The starting design was a helical minibinder of 64 residues, set against a transcriptional repressor from Deinococcus, or possibly one domain of it.

The target sequence: MTMVRNTRQRQAVLQALQTTRSHPDAASIHKAVRQDLPSISLGTVYRTLDALVAGGLAVTIERAGQATRYDFRRDDHHHHAVCRSCGAIFDLEVKDAPHLPPSQLPSGFQVADVRLEVHGFCAECQ

The starting binder: SDRYWRVAERAYRKGEEVAEKTGIPLEELMELDPDDNPELRRLFGDAGFEIFLIVADAYARRLQ

This is the structural model for those sequences.
């Protein structure tokens, strides 16, 4: 029996996240990866997703009372519209990221990322 | 994507720095578990060891 390398398990999590636009939660990713790597633990999936977020390759999408969802950062602009009625999440194409001049930031604060999120009602819920 | 390769390069260079500081060859770092190696995790910083394990092999192959 061939031992599965740590790098292979973590790479499979990344690949699962890269290949979808469904904004999966960790349980969904774990289920997908287990199809090829049955021994992968949910803990490894969480640690890998957390590392991807900390490293800037993924962002979290948080909703009260719901599992954290993850989105792979394909570019430097990553903005969403959320339907308050059905919970659908849409990727937004925003030409220019919002900018705050240094005078509007706490002293010494360094901006790492800016994410625009709008909340409303999709066409299906009107 | 350009973002992936920027992140991958940063993580790979951190791995080289850790390898130099510890004397552990880069290839051996790739085989280690962060949970079993807390001192190495500290040297990488934040989630650096985990991101290195995700991206370093792909980045190294790109350099060929």
């Amino acid at each position: 029996m061939t031992m599965v390398r740590n790098t292979r398990q973590r790479q499979a999590v990344l690949q699962a996240l890269q290949t979808t636009r469904s904004h999966p939660d960790a349980a969904s990713i774990h289920k997908a990866v287990r199809q090829d790597l049955p021994s992968i633990s949910l803990g490894t999936v969480y640690r890998t997703l957390d590392a991807l977020v900390a490293g800037g390759l993924a962002v979290t999408i948080e909703r009260a009372g719901q599992a954290t969802r993850y989105d792979f950062r394909r570019d430097d602009h990553h903005h969403h519209a959320v339907c308050r009625s059905c919970g659908a999440i849409f990727d937004l194409e925003v030409k220019d990221a919002p900018h705050l001049p240094p005078s509007q930031l706490p002293s010494g604060f360094q901006v790492a990322d800016v994410r625009l999120e709008v909340h409303g009602f999709c066409a299906e819920c009107q | 994507s350009d973002r992936y390769w920027r992140v991958a390069e940063r993580a790979y260079r951190k791995g080289e720095e850790v390898a130099e500081k510890t004397g552990i060859p880069l290839e051996e770092l790739m085989e280690l578990d962060p949970d079993d190696n807390p001192e190495l995790r500290r040297l990488f910083g934040d989630a650096g060891f985990e991101i290195f394990l995700i991206v370093a092999d792909a980045y190294a192959r790109r350099l060929q």

All the structures here were predicted, and every effect on binding was read from those models, with nothing measured.

The binder's fourth helix lay against the target's helices. Its Ala47, Glu50 and Ile51 gathered around target Ala51, while its Leu53 and Ile54 rested on target Arg10 and nearby residues. From the first helix, binder Tyr4 and Val7 covered target Leu57, and binder Arg3 and Arg6 reached target Asp76. Binder Glu31 and Asp35 formed salt bridges with target Arg5 and Arg47, respectively. Each mutant was compared with the working design, meaning the best one so far.

We begin with M30L, in the binder's second helix, where methionine only grazed target Thr7. In the prediction, the change appeared neutral for binding. Leucine brushed target Val4 and Thr7, so one light hydrophobic contact had probably just replaced another. Methionine stayed.

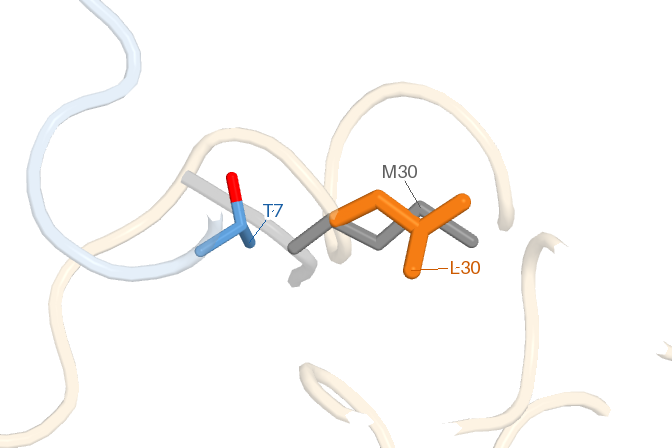
M30L beside target Thr7, with the old side chain in gray, the new one in orange and the target's residues in blue. These views use one predicted model apiece and draw its polar contacts as dashes; the description keeps to bonds found in a majority of the models.

R3Y changed a first-helix arginine that hydrogen-bonded to the backbone of target Gly56, paired with target Asp76 and lay against the like-charged target Arg73. It did not move predicted binding. Tyrosine kept the backbone bond, packed against target Gly56, Arg73 and Asp75, and hydrogen-bonded to Arg73. These contacts and the relief of repulsion may have offset the lost salt bridge. Arginine was retained.

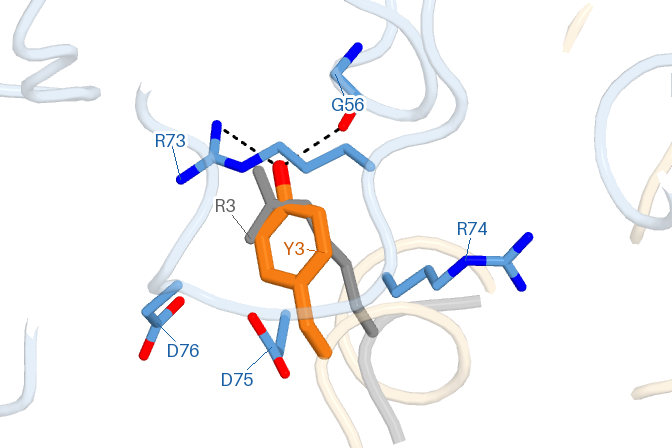
R3Y with target Gly56, Arg73, Arg74, Asp75 and Asp76.

Q64A shortened the binder's C-terminal residue, which had no lasting contact with the target. The model expected unaltered binding. Alanine made no contact either, and although a few contacts shifted elsewhere, the position seemed too remote to matter. The change was set aside.

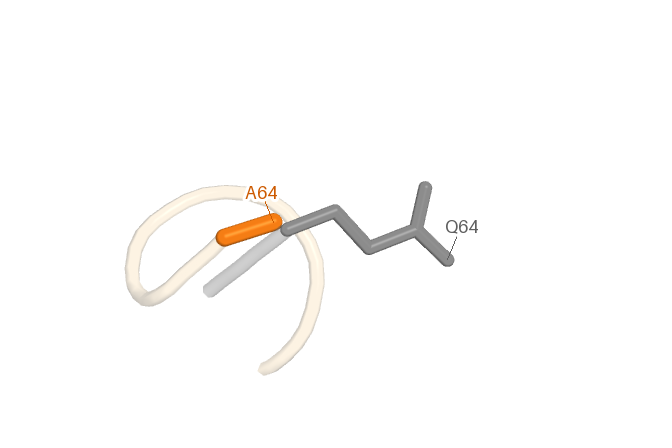
Q64A, with no target residue near enough to be drawn.

Back in the first helix, R6Q replaced an arginine that formed a salt bridge with target Asp76. Predicted binding stayed put. Glutamine found no steady partner, and binder Ile51 lost touch with target Leu52. The salt bridge apparently contributed little, as is common for ion pairs exposed to water. The working design remained the same.

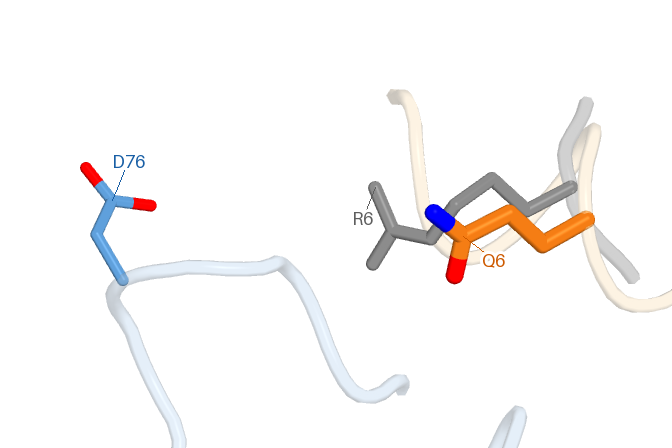
R6Q and target Asp76.

I51W put tryptophan in the fourth helix, where isoleucine sat against target Ala51, Leu52 and Gly55. The change appeared to compromise binding in the model, and was dropped. The mutant could not be placed on the target with confidence, so there were no new contacts to read. A plausible explanation is that the indole ring was too bulky for a spot where the helices approached closely.

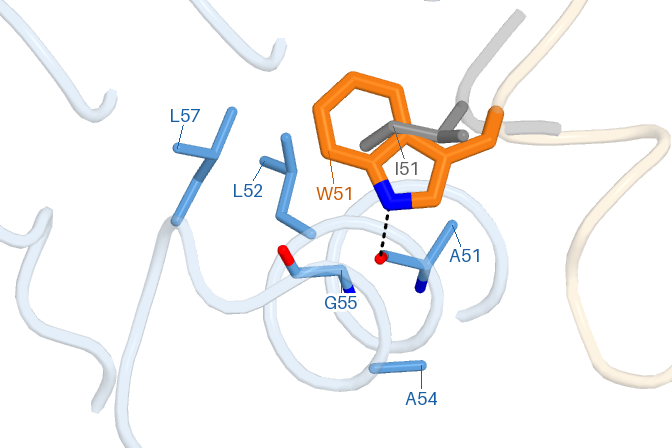
I51W among target Ala51, Leu52, Ala54, Gly55 and Leu57.

R6N returned to the arginine paired with target Asp76, this time with a shorter amide. It made no real difference to computed binding. Asparagine held no steady contact, which again suggested that the salt bridge was dispensable. The change was not kept.

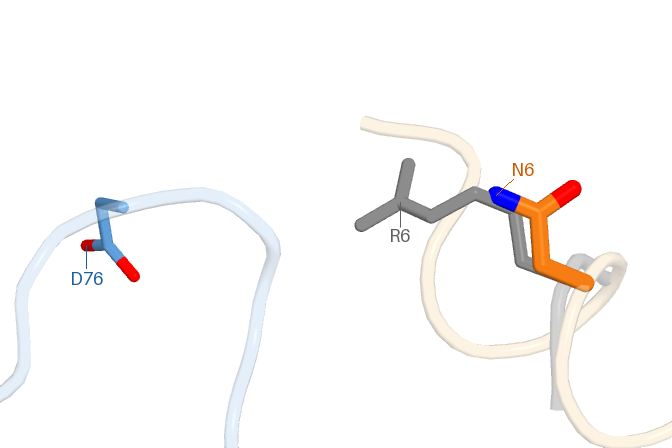
R6N and target Asp76.

I54N made a fourth-helix residue polar. The isoleucine there nestled among target Arg10, Leu14, Thr48 and Leu52. Given this change, the model expected diminished binding, and it offered no reliable arrangement of the complex. Asparagine would probably have given up hydrophobic packing while burying an amide that is costly to strip of water. Isoleucine stayed.

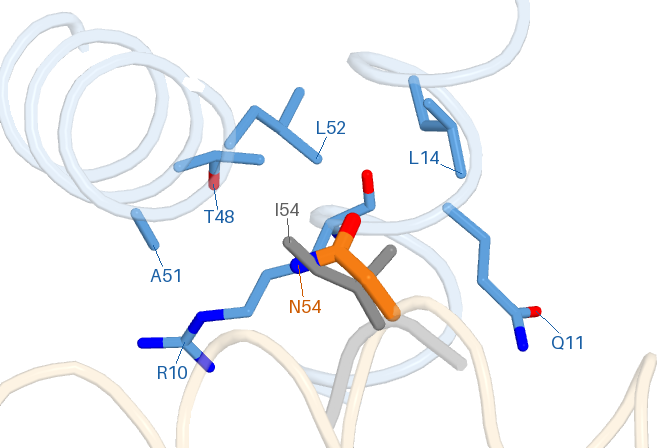
I54N surrounded by target Arg10, Gln11, Leu14, Thr48, Ala51 and Leu52.

One turn along, D57A removed a carboxylate that only skimmed target Gln11. Predicted binding held level. Alanine skimmed the same residue, and binder Asp33 came to rest on target Asn6. The aspartate seemed to be supplying little at this stage, but it remained in the working design.

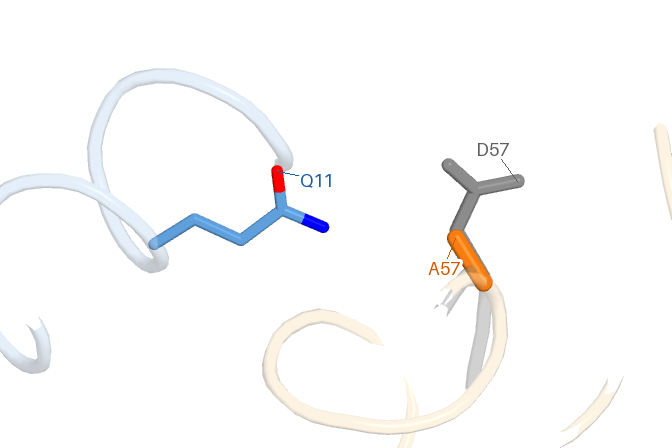
D57A beside target Gln11.

I51L exchanged the isoleucine lying on target Ala51, Leu52 and Gly55 for its isomer. The change appeared to boost binding in the model, and this mutant became the working design. Leucine packed only against target Ala51, so the contacts did not explain the gain. Leucine branches farther from the backbone and favors helices more than isoleucine does, and either property might have helped the helix settle.

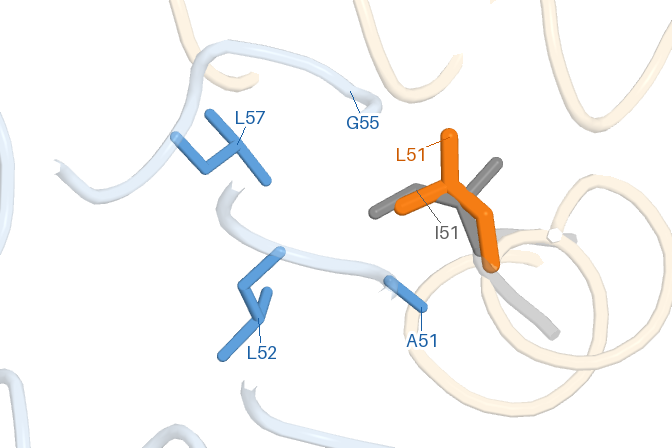
I51L with target Ala51, Leu52, Gly55 and Leu57.

L32R introduced a charge in the loop after the binder's second helix, where Leu32 made a backbone hydrogen bond to target Asn6. It did not shift predicted binding. Arginine only brushed Asn6, which suggested that the hydrogen bond was not decisive by itself. Leucine was retained.

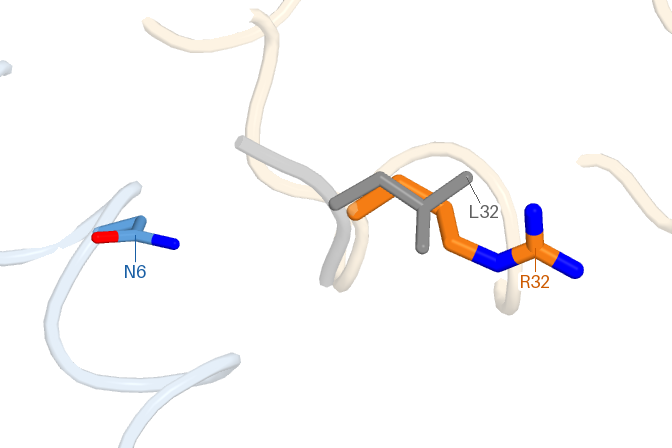
L32R next to target Asn6.

E50D shortened a fourth-helix glutamate that, in the working design, lay only lightly against target Arg10, Arg47 and Ala51. The model expected much the same binding. Aspartate formed a salt bridge with target Arg10, a gain perhaps offset by its shorter reach and poorer fit to a helix. Glutamate stayed.

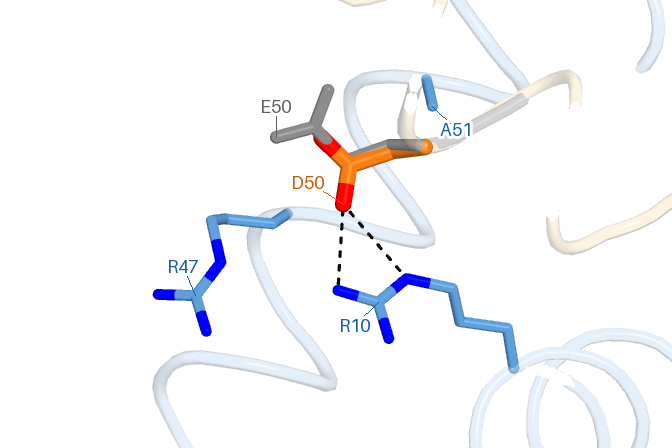
E50D with target Arg10, Arg47 and Ala51.

R6K swapped one positive side chain for another in the first helix, where the arginine by now had no steady partner on the target. Computed binding stayed put. Lysine found no partner either, and was not adopted. With glutamine, asparagine and lysine all tolerated, this position looked peripheral.

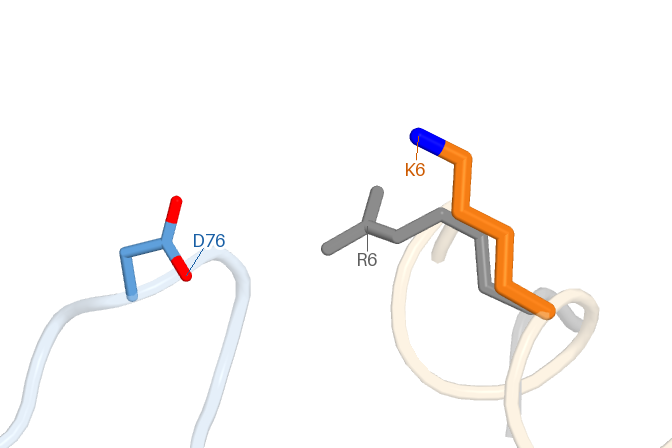
R6K and target Asp76.

L51S put a small polar residue in place of the binder leucine resting on target Ala51. In the prediction it compromised binding severely, and it was discarded. Serine hardly reached Ala51, and probably left the spot underfilled while also weakening the helix. Taken with the tryptophan and isoleucine results, this pointed to a need for a medium-sized hydrophobic side chain of a particular shape.

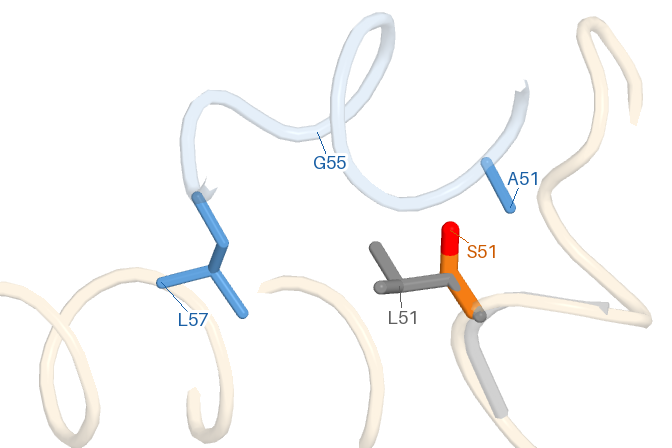
L51S with target Ala51, Gly55 and Leu57.

A60E added a negative charge late in the fourth helix, where alanine had no regular contact with the target. It left modelled binding about where it was. Glutamate made no contact either, though binder Asp35 now leaned on target Arg47. The new charge was presumably too far away to count, and alanine stayed.

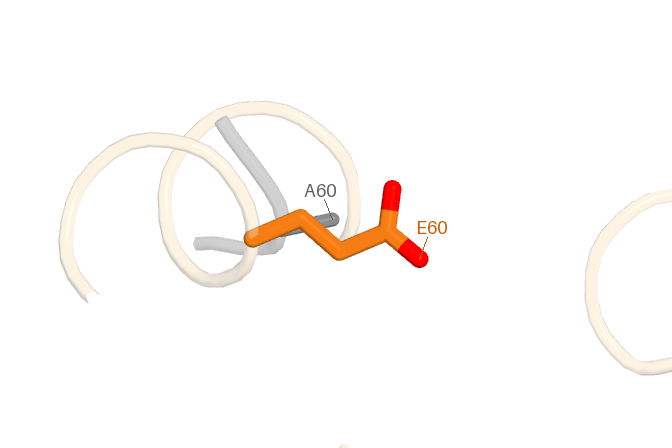
A60E, with no target residue within drawing range.

D35K reversed the charge of a binder loop residue that formed a salt bridge with target Arg47. Given this change, the model expected improved binding, and the lysine was carried forward alongside Leu51. Lysine itself only grazed Arg47, but its neighbors rearranged. Binder Glu50 now packed against target Arg47 and formed salt bridges with both it and target Arg10, while binder Arg41 no longer sat close to the like-charged Arg47. One reading is that Asp35 had been competing with Glu50 for that arginine, and that removing it allowed a better network of charges.

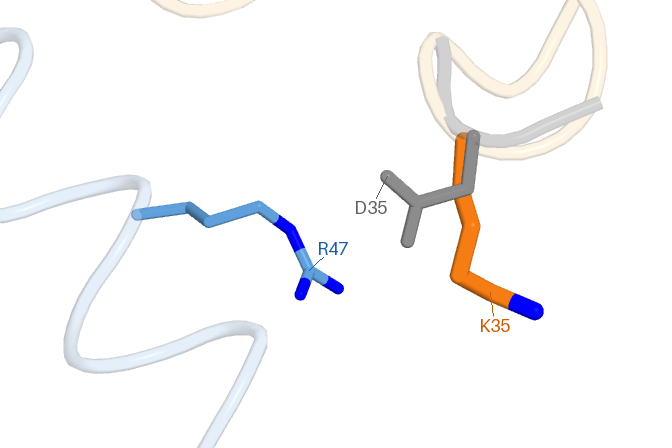
D35K beside target Arg47.

E50Q took the charge off the binder glutamate that now bridged target Arg10 and Arg47, while keeping nearly the same shape. Predicted binding went down, and the change was rejected. Glutamine made only a hydrogen bond to target Arg10. Binder Asp33 gained a hydrogen bond to target Asn6, but binder Glu31, Leu32 and Leu53 lost contacts with target Arg5, Asn6 and Thr7, respectively. Since aspartate had been tolerated here in an earlier design, the negative charge was probably what mattered.

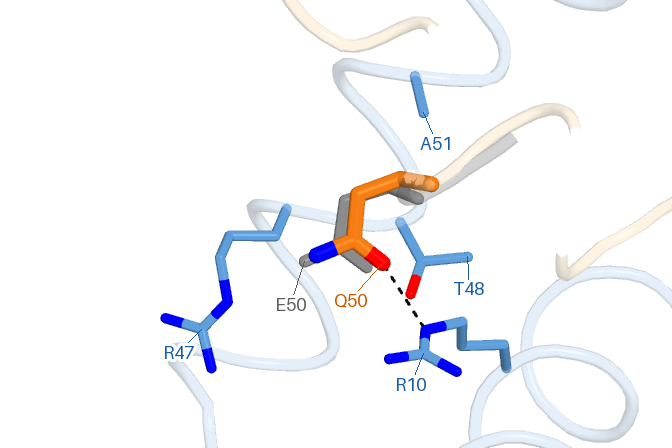
E50Q with target Arg10, Arg47, Thr48 and Ala51.

M30L was then tried on the new working design, in which the methionine lightly touched target Arg5, Asn6 and Thr7. In the model, it appeared to be neutral. Leucine packed against Thr7, but that firmer contact seemed worth no more than the loose ones it replaced. Methionine again stayed.

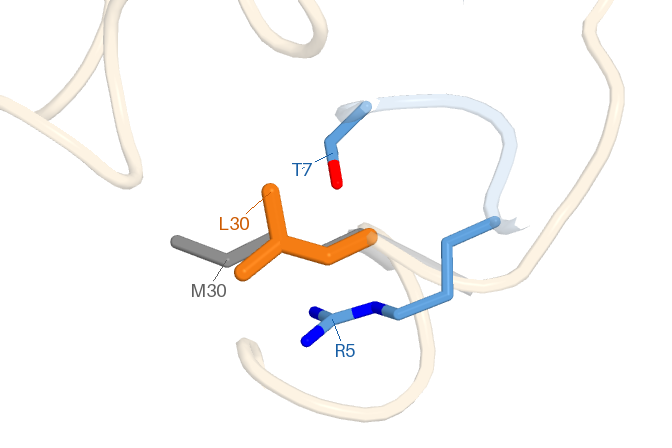
M30L near target Arg5 and Thr7.

L32R was also revisited, with the loop leucine still hydrogen-bonded through its backbone to target Asn6. It did not move predicted binding, and was left out. Arginine kept the bond this time, as a backbone contact need not depend on the side chain. Binder Glu31 lost its salt bridge with target Arg5, apparently at little cost.

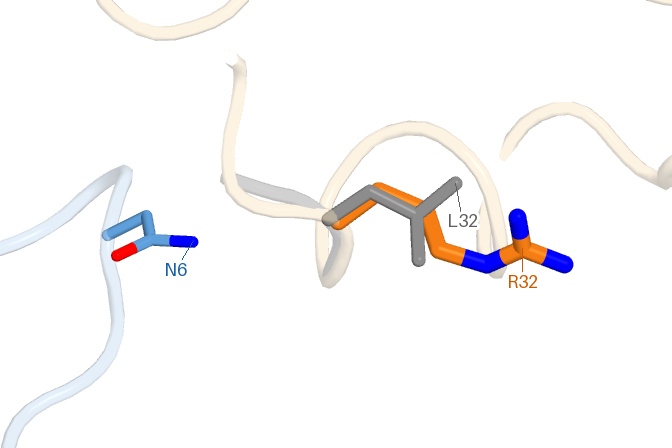
L32R and target Asn6.

V55T replaced a methyl group with a hydroxyl in the fourth helix, where valine only just reached target Leu57. The model expected improved binding, and this mutant became the working design. Threonine had no steady contact with the target. Elsewhere, however, binder Lys35 packed against target Arg47, binder Glu50 against target Ala51, and binder Leu51 against target Gly55. The benefit was probably indirect, a small reseating of the helix, though the contacts did not show why threonine would cause it.

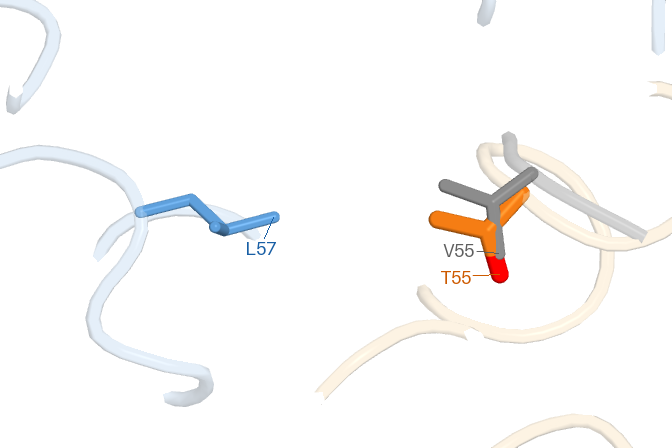
V55T near target Leu57.

That mutant was the best design overall. It carried I51L, D35K and V55T, and it was predicted to bind far better than the starting design, with a confidently modelled interface.

The final binder: SDRYWRVAERAYRKGEEVAEKTGIPLEELMELDPKDNPELRRLFGDAGFELFLITADAYARRLQ

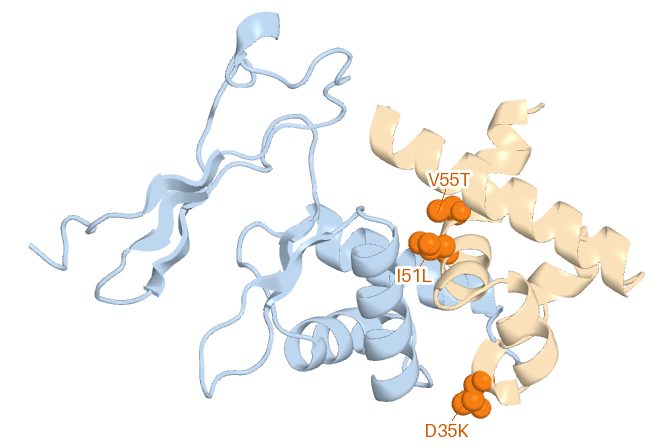
The whole final complex, with the target in pale blue, the binder in pale orange and the side chains that differ from the start as orange spheres.

So what did this target want? The predictions favored a helix with well-fitted hydrophobic side chains at its center. Binder position 51 did best with leucine, lying over target Ala51 and Gly55. At binder position 54, isoleucine filled the space among target Arg10, Leu14, Thr48 and Leu52. Binder Tyr4, Val7, Ala47 and Leu53 added packing around them, although they were never varied.

Beside that core, the predictions favored a negative charge at binder position 50, where glutamate could reach target Arg10 and Arg47. They also preferred lysine to aspartate at binder position 35 and threonine to valine at 55, both apparently for their effects on neighboring residues. Binder positions 3, 6, 30, 32, 57, 60 and 64 tolerated the changes tried, with no clear gain.

The things to avoid, according to the models, were a very bulky or a small polar side chain at binder position 51, a polar one such as asparagine at 54, and loss of the charge at 50. Salt bridges had to be judged in context: the one from binder Arg6 seemed expendable, and the design was predicted to do better once Asp35 had given up its own.